The starting design was a nanobody (VHH) directed against gamma-glutamylcyclotransferase from Actinomycetota. All structures, and every gain, loss or lack of change, were computed rather than measured.

Target sequence: MANETRLLFAYDALLDPDTLRGVAPGAEFFLVAHYPETRMEFVSTPAGPRPTLVKDPGHTVWGAVFKVPAGELDAVLAAAAADGRSPGHGDQRAVDREGNKHDCVFLVADGEPASPDPSYVEAMIRGARHWQLPAGWVIGLEDLVDDPLFT

Starting nanobody: QVQLVESGGGLVQAGGSLRLSCAASGATSSLFQMTWFRQAPGKEREFVAAVIWRSGRTTYLPSVKGRFTISRDNAKNTVYLQMSSLKPEDTAVYYCGGVEYMGGDMASDYKYWGQGTQVTVSS

The predicted pose of the binder on its target:
């Protein structure tokens, strides 16, 4: 029987097709989605500043959902651990543009608030443009590169 | 709490111009991204333009790019939508929206909303 695929919601550098292909070559783009009642922020990790998700009613985080072979998801989780990130917990589901809900694995980081790393955000921007995330989301990411020290 | 109030709508002939204003009051220092949406009868709210409050970065619905300009005046806590070369297809209620961080192209991405201002473009 064929191995089962799992859903990965990516909002981080895994949005970058080259980055994702490097760890999950069998991953296939499924759809653009958002993770409701949540905001994105950056936190310090031993690997540098990394994005995470924080529960925040009334806000959302845009990303993309990928179908990932179960064995390759293990590689994604191992790479994430080396990058200071781990699977998150939550009752929320990724919501596509038609309002359909999807149970997805998503990655988070723990740490103190930190300014975004511009080179990391550039990978996020490349992915966001490639998968055609909303243009309003893209200009928000671009703003983080221009002014990573938010005051 | 942030309150948003739109003004500047009206009736204009095709090819004409209007400037919409969105005055923000209350806890406005928390605003990060402002937007204009529009809603034609029988349709869902459609993204028109967005601006990042601190940097002034903008983006537009492709069909209005080059005709509409979103801007902000930090001293007046006001966002504008300058509309030119108006077409009957632009007829809608225009809504100003805002959020404390990043938003996308769905109305549910934004937390604060005004009550809207009607724009009617006659042929």
């Amino acid at each position: 029987m064929a191995n089962e695929t799992r859903l990965l919601f990516a909002y981080d550098a895994l949005l970058d097709p080259d980055t994702l292909r490097g760890v999950a070559p069998g991953a296939e783009f499924f759809l653009v989605a958002h993770y409701p009642e949540t905001r994105m922020e950056f936190v310090s990790t031993p690997a540098g500043p990394r994005p995470t998700l924080v529960k925040d009613p009334g806000h959302t985080v845009w990303g993309a959902v990928f179908k990932v072979p179960a064995g390759e998801l293990d590689a994604v989780l191992a790479a994430a651990a080396a990058d200071g990130r781990s699977p998150g917990h939550g009752d929320q589901r990724a919501v596509d543009r038609e309002g359909n809900k999807h149970d997805c694995v998503f990655l988070v980081a723990d740490g103190e608030p930190a300014s975004p790393d511009p080179s990391y955000v550039e990978a996020m921007i490349r992915g966001a443009r490639h998968w055609q995330l909303p243009a309003g989301w893209v200009i928000g990411l671009e703003d983080l590169v221009d002014d990573p020290l938010f005051t | 709490q942030v309150q948003l109030v739109e003004s500047g709508g009206g009736l204009v002939q095709a090819g004409g111009s209007l400037r919409l204003s969105c005055a923000a009051s209350g806890a406005t220092s928390s605003l990060f991204q402002m937007t204009w949406f529009r809603q034609a009868p029988g349709k869902e709210r459609e993204f028109v333009a967005a601006v990042i409050w601190r940097s002034g970065r903008t983006t537009y619905l492709p069909s209005v790019k080059g005709r509409f300009t979103i801007s902000r005046d930090n001293a007046k806590n006001t966002v504008y939508l300058q509309m030119s070369s108006l077409k009957p297809e632009d007829t809608a209620v225009y809504y100003c929206g805002g959020v404390e961080y990043m938003g996308g192209d769905m109305a549910s991405d934004y937390k604060y909303w005004g009550q809207g201002t009607q724009v009617t473009v006659s042929s």

Numbering is sequential along each chain and follows no antibody scheme. CDR2 lay along a helical stretch of the target, with binder Ile52 and Thr59 against target Ile139, and binder Arg54, Ser55 and Arg57 facing the target's acidic Glu142, Asp143, Asp146 and Asp147. From CDR1, Phe32 rested on target Asp143 and Phe150, and Gln33 hydrogen-bonded to the backbone of target Gly136. CDR3 covered target Trp137 and reached target Arg39, His59, Trp62 and Arg97.

## Trial 1

R57Y/M102I was computed to be strongly unfavorable relative to the starting design. Binder Arg57 had formed salt bridges with target Glu142 and Asp146, while binder Met102 had nestled against target Trp137, Gly140 and Leu141. The variant could not be placed reliably. Lost charge or a poorly fitting branched side chain may have been responsible.

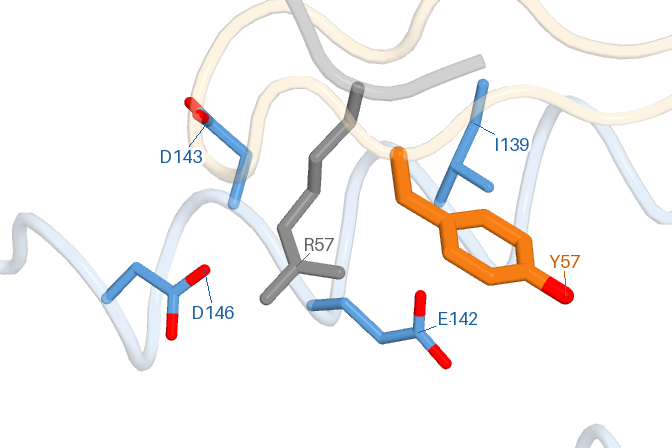
R57Y overlaid on the earlier pose near target Glu142 and Asp146, with the old side chain gray, the new one orange and target residues blue. These views use one predicted model apiece and draw its polar contacts as dashes; some don't hold up in repeat predictions, and the text doesn't count them.

## Trial 2

V99L was computed to be unfavorable. Binder Val99 had only grazed target His59, and leucine found no lasting partner. Elsewhere, binder Arg57 gained contact with target Ile139, but binder Gln33 lost its hydrogen bond and binder Arg54 its packing against target Asp143. The extra bulk may have shifted the loops.

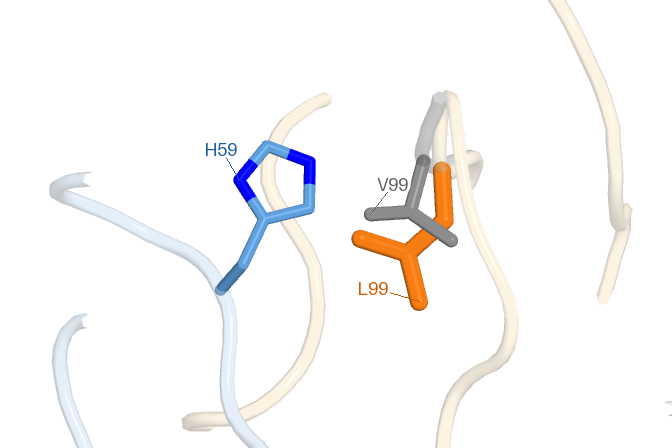
V99L beside target His59.

## Trial 3

For R54P, the computed effect was neutral, and the substitution was not kept. Binder Arg54 had lain against target Asp143, Asp147 and Phe150, with a salt bridge to the first and a hydrogen bond to the backbone of the second. Proline merely brushed target Asp147 and Leu149. The contacts did not explain why these losses were tolerated.

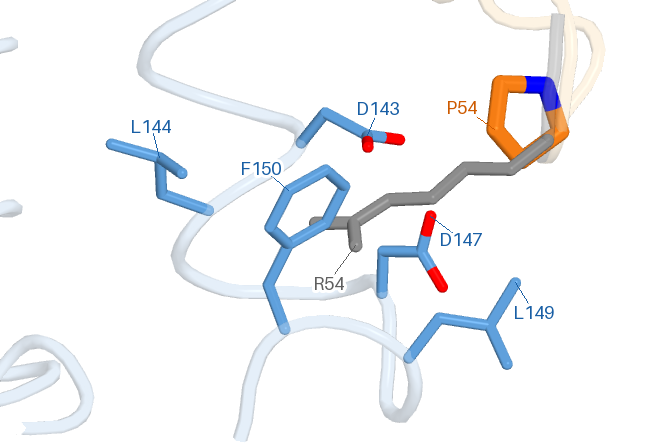
R54P with target Asp143, Asp147, Leu149 and Phe150.

## Trial 4

The pair S55F/G104T was computed to be highly unfavorable. Binder Ser55 had hydrogen-bonded to target Asp143, and binder Gly104 had lightly touched target Trp62, Pro134 and Trp137. No dependable arrangement of the complex emerged. Both substitutions enlarged small residues, so crowding at either site was plausible.

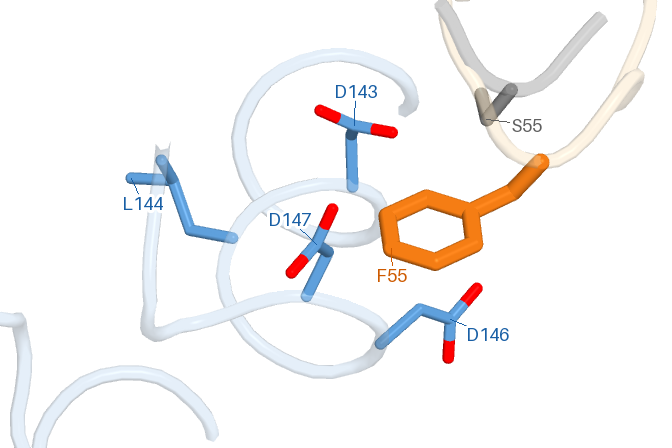
S55F overlaid on the earlier pose near target Asp143, Asp146 and Asp147.

## Trial 5

Q33F gave an unfavorable computed result. The binder exchanged its hydrogen bond to the backbone of target Gly136 for ring packing against target Gly136, Ile139 and Gly140. Target Asp143 lost its contacts with binder Arg54 and paired with binder Arg57 instead. The added nonpolar contact apparently did not repay this disturbance.

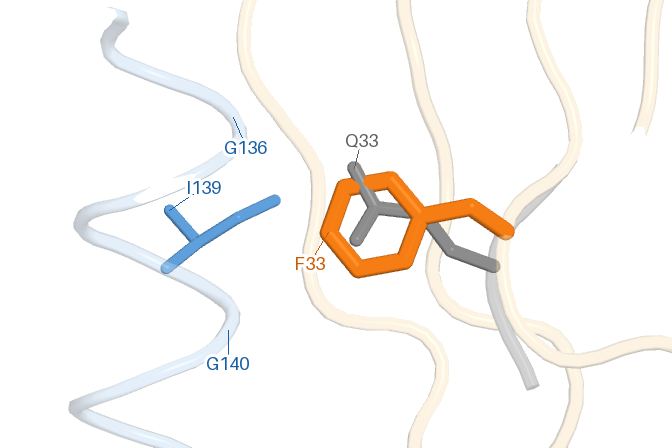
Q33F with target Gly136, Ile139 and Gly140.

## Trial 6

Together, R57I/D109S were computed to be strongly unfavorable. Binder Arg57 had paired with target Glu142 and Asp146, and binder Asp109 had hydrogen-bonded to target Trp62. The variant's placement was uncertain, perhaps because polar anchors in two loops were removed at once.

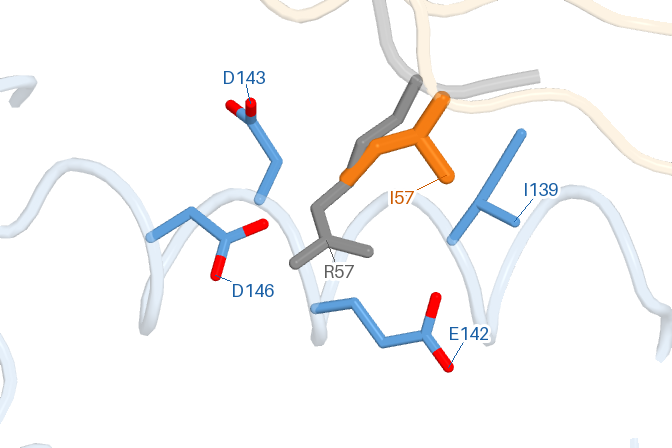
R57I near target Glu142, Asp143 and Asp146.

## Trial 7

Y101R was computed to be favorable, and the variant became the running best. Like the tyrosine, binder Arg101 lay against target Arg39 and His59, although it now brought a like charge close to that arginine. A flexible cation may have suited a surface that also carried target Asp56, but no such salt bridge appeared here, and the contacts left the gain unexplained.

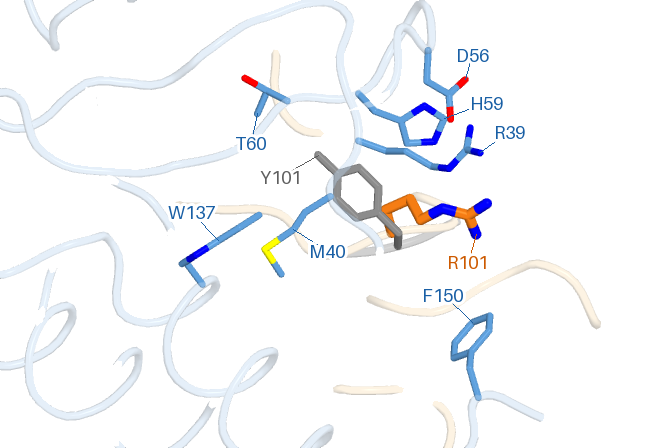
Y101R with target Arg39, Asp56 and His59.

## Trial 8

Added to Y101R, D109E was computed to be neutral and was not retained. Glutamate preserved the packing against target Thr60 and Trp62 and the hydrogen bond to the latter, suggesting that either carboxylate could reach. Gains elsewhere, including a salt bridge from binder Arg101 to target Asp56, came with lost hydrogen bonds at binder Gln33 and Glu100.

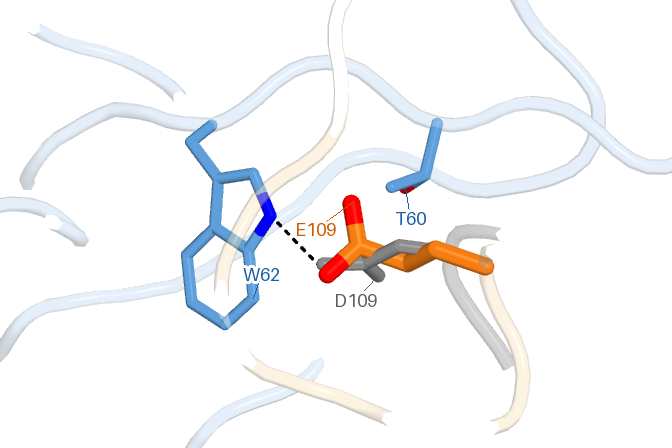
D109E beside target Thr60 and Trp62.

## Trial 9

The computed effect of F32W/D105S was strongly unfavorable. Binder Trp32 met target Gly140 in place of target Asp143 and Phe150. Binder Ser105 lacked the aspartate's salt bridge to target Arg97 and scarcely reached target Pro134. Either the relocated ring or the missing charge could have accounted for the decline.

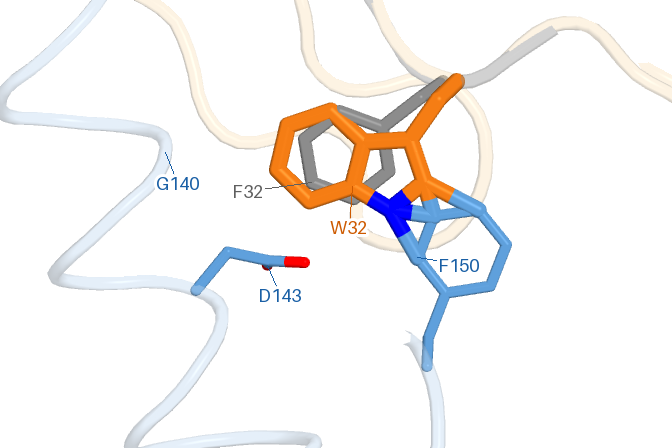
F32W with target Gly140, Asp143 and Phe150.

## Trial 10

A50K was computed to be highly unfavorable. Alanine had hardly met target Ile139, whereas lysine pressed against it and target Gly136, hydrogen-bonding to the glycine's backbone. Binder Gln33 lost its own bond to that backbone, and binder Arg54 no longer packed against target Asp143. Confining a long, charged side chain here probably cost more than its contacts returned.

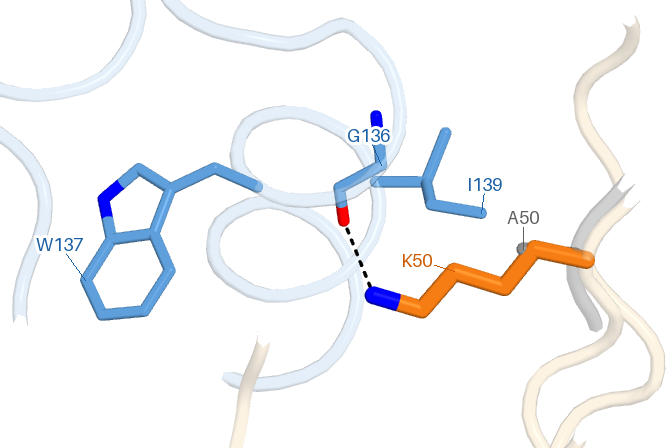
A50K with target Gly136, Trp137 and Ile139.

## Trial 11

R54M had an unfavorable computed effect. Methionine kept no stable hold on the target, forfeiting the arginine's salt bridge to target Asp143 and its contacts with target Asp147 and Phe150. Because proline had been tolerated here in the starting design, lost charge alone seemed an incomplete explanation.

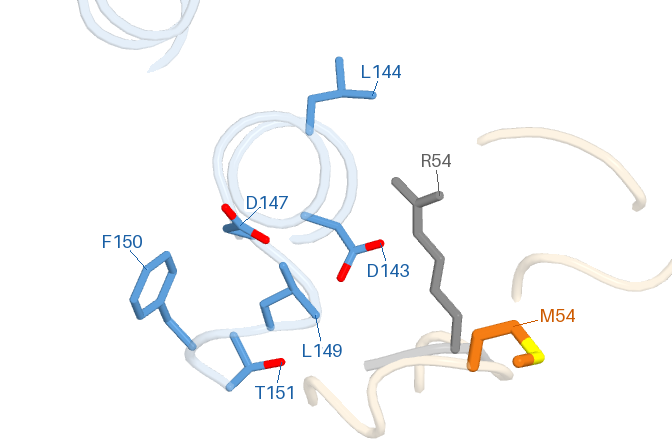
R54M with target Asp143, Asp147 and Phe150.

## Trial 12

For T59R, the computed outcome was strongly unfavorable. Binder Thr59 had rested on target Ala135 and Ile139, and the variant yielded no trustworthy binding orientation. This small nonpolar patch probably could not accommodate a long cation.

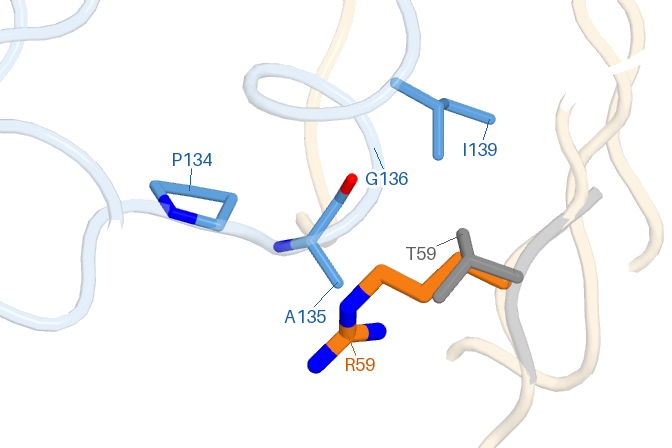
T59R overlaid on the earlier pose near target Ala135 and Ile139.

## Trial 13

R57G was computed to be unfavorable. The salt bridges to target Glu142 and Asp146 disappeared, leaving only a glancing contact with target Ile139. This single substitution supported a role for binder Arg57 against the acidic patch, consistent with both double substitutions that had removed it.

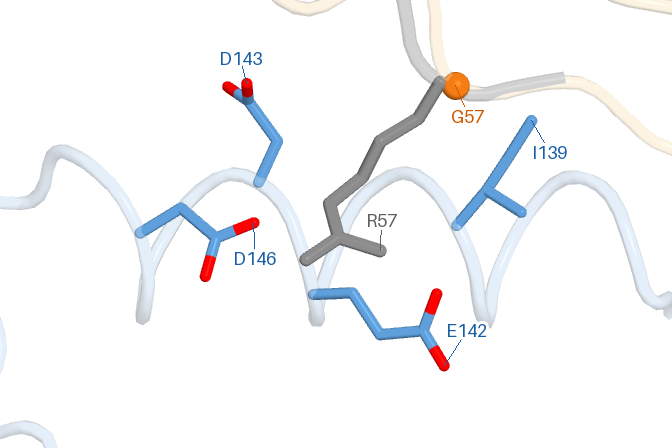
R57G with target Ile139, Glu142 and Asp146.

## Trial 14

I52D/D109N was computed to be very unfavorable. Binder Asn109 retained the aspartate's contacts with target Thr60 and Trp62. Binder Asp52 still lay against target Ile139 and Asp143, but put a negative charge beside the latter, which lost its salt bridge to binder Arg54. Repulsion was the likelier cause, although neither substitution was tested alone.

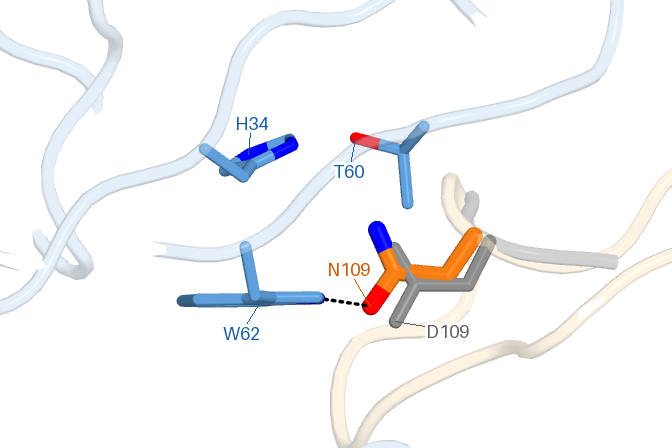
D109N with target His34, Thr60 and Trp62.

## Trial 15

G103A/M106L had a favorable computed effect and joined Y101R in the running best. Binder Ala103 kept the main-chain hydrogen bond with target Trp137, while binder Leu106 contacted target His34 as well as the methionine's partner, target Trp62. Binder Arg101 gained a salt bridge to target Asp56 and binder Met102 reached target Met40, though binder Arg54 left target Phe150. A stiffer loop, fuller packing or both may have helped.

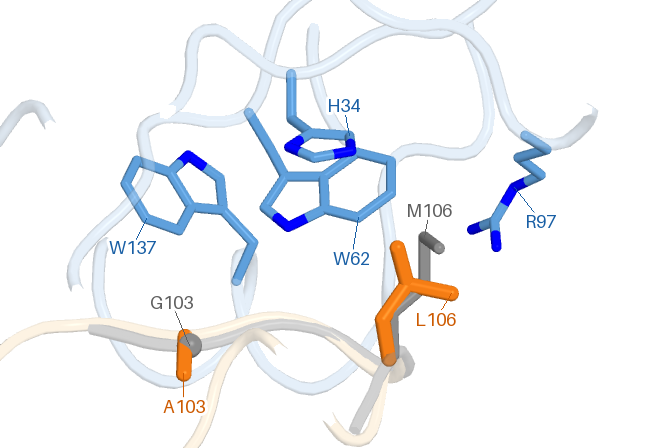
G103A/M106L with target His34, Trp62, Arg97 and Trp137.

## Trial 16

Against this running best, D109S was computed to be unfavorable. Serine only skimmed target Gly58 and Thr60 and seemed too short for the hydrogen bond to target Trp62 that aspartate, glutamate and asparagine had all made. Binder Gln33 and Glu100 also lost their hydrogen bonds to the target.

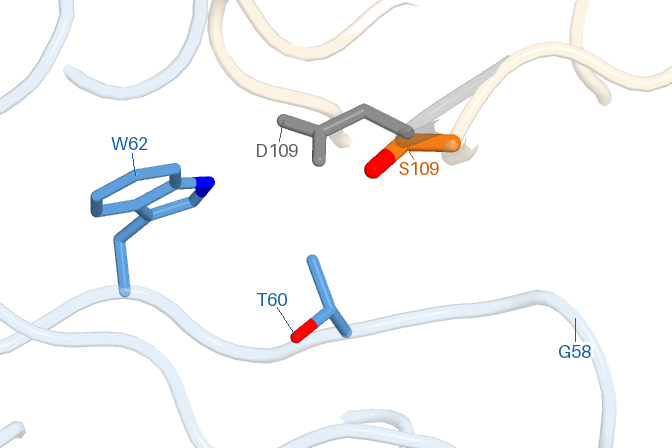
D109S with target Gly58, Thr60 and Trp62.

## Trial 17

D105V was computed to be strongly unfavorable. Valine stayed against target Pro134 but could not form the salt bridge with target Arg97. Binder Arg54 also disengaged from target Asp143, and binder Leu106 from target His34. In keeping with the serine variant, this suggested that the position needed its negative charge.

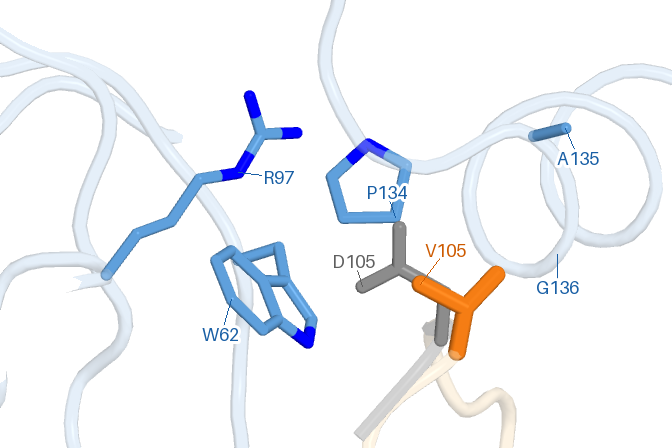
D105V with target Arg97 and Pro134.

## Final design

The best design overall carried Y101R/G103A/M106L. It was computed to be far more favorable than the start, and its interface was predicted with confidence.

Final nanobody: QVQLVESGGGLVQAGGSLRLSCAASGATSSLFQMTWFRQAPGKEREFVAAVIWRSGRTTYLPSVKGRFTISRDNAKNTVYLQMSSLKPEDTAVYYCGGVERMAGDLASDYKYWGQGTQVTVSS

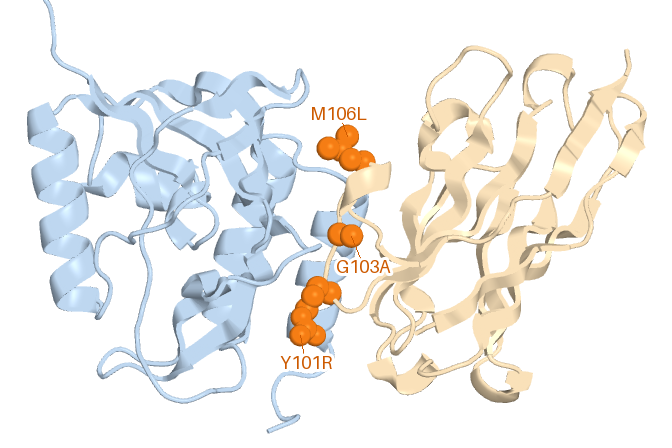
The final complex, with the target pale blue, the binder pale orange and the side chains of Y101R/G103A/M106L as orange spheres.

Along the target's helical stretch, the predictions favored binder Arg57 opposite the acidic residues, uncharged Ile52 and Thr59 against target Ile139, a small residue at binder position 50, and hydrogen bonds from binder Gln33 and probably Ser55. Binder position 54 was ambiguous, accepting arginine or proline but faring worse with methionine.

In CDR3, they favored Arg101 near target His59 and Asp56, the nonpolar combination of Met102, Ala103 and Leu106 around target Trp137 and Trp62, Asp105 opposite target Arg97, and a hydrogen-bond acceptor at 109 long enough to reach target Trp62. They argued against long cations at binder positions 50 and 59, removal of the charge at 57 or 105, and probably an acid at 52.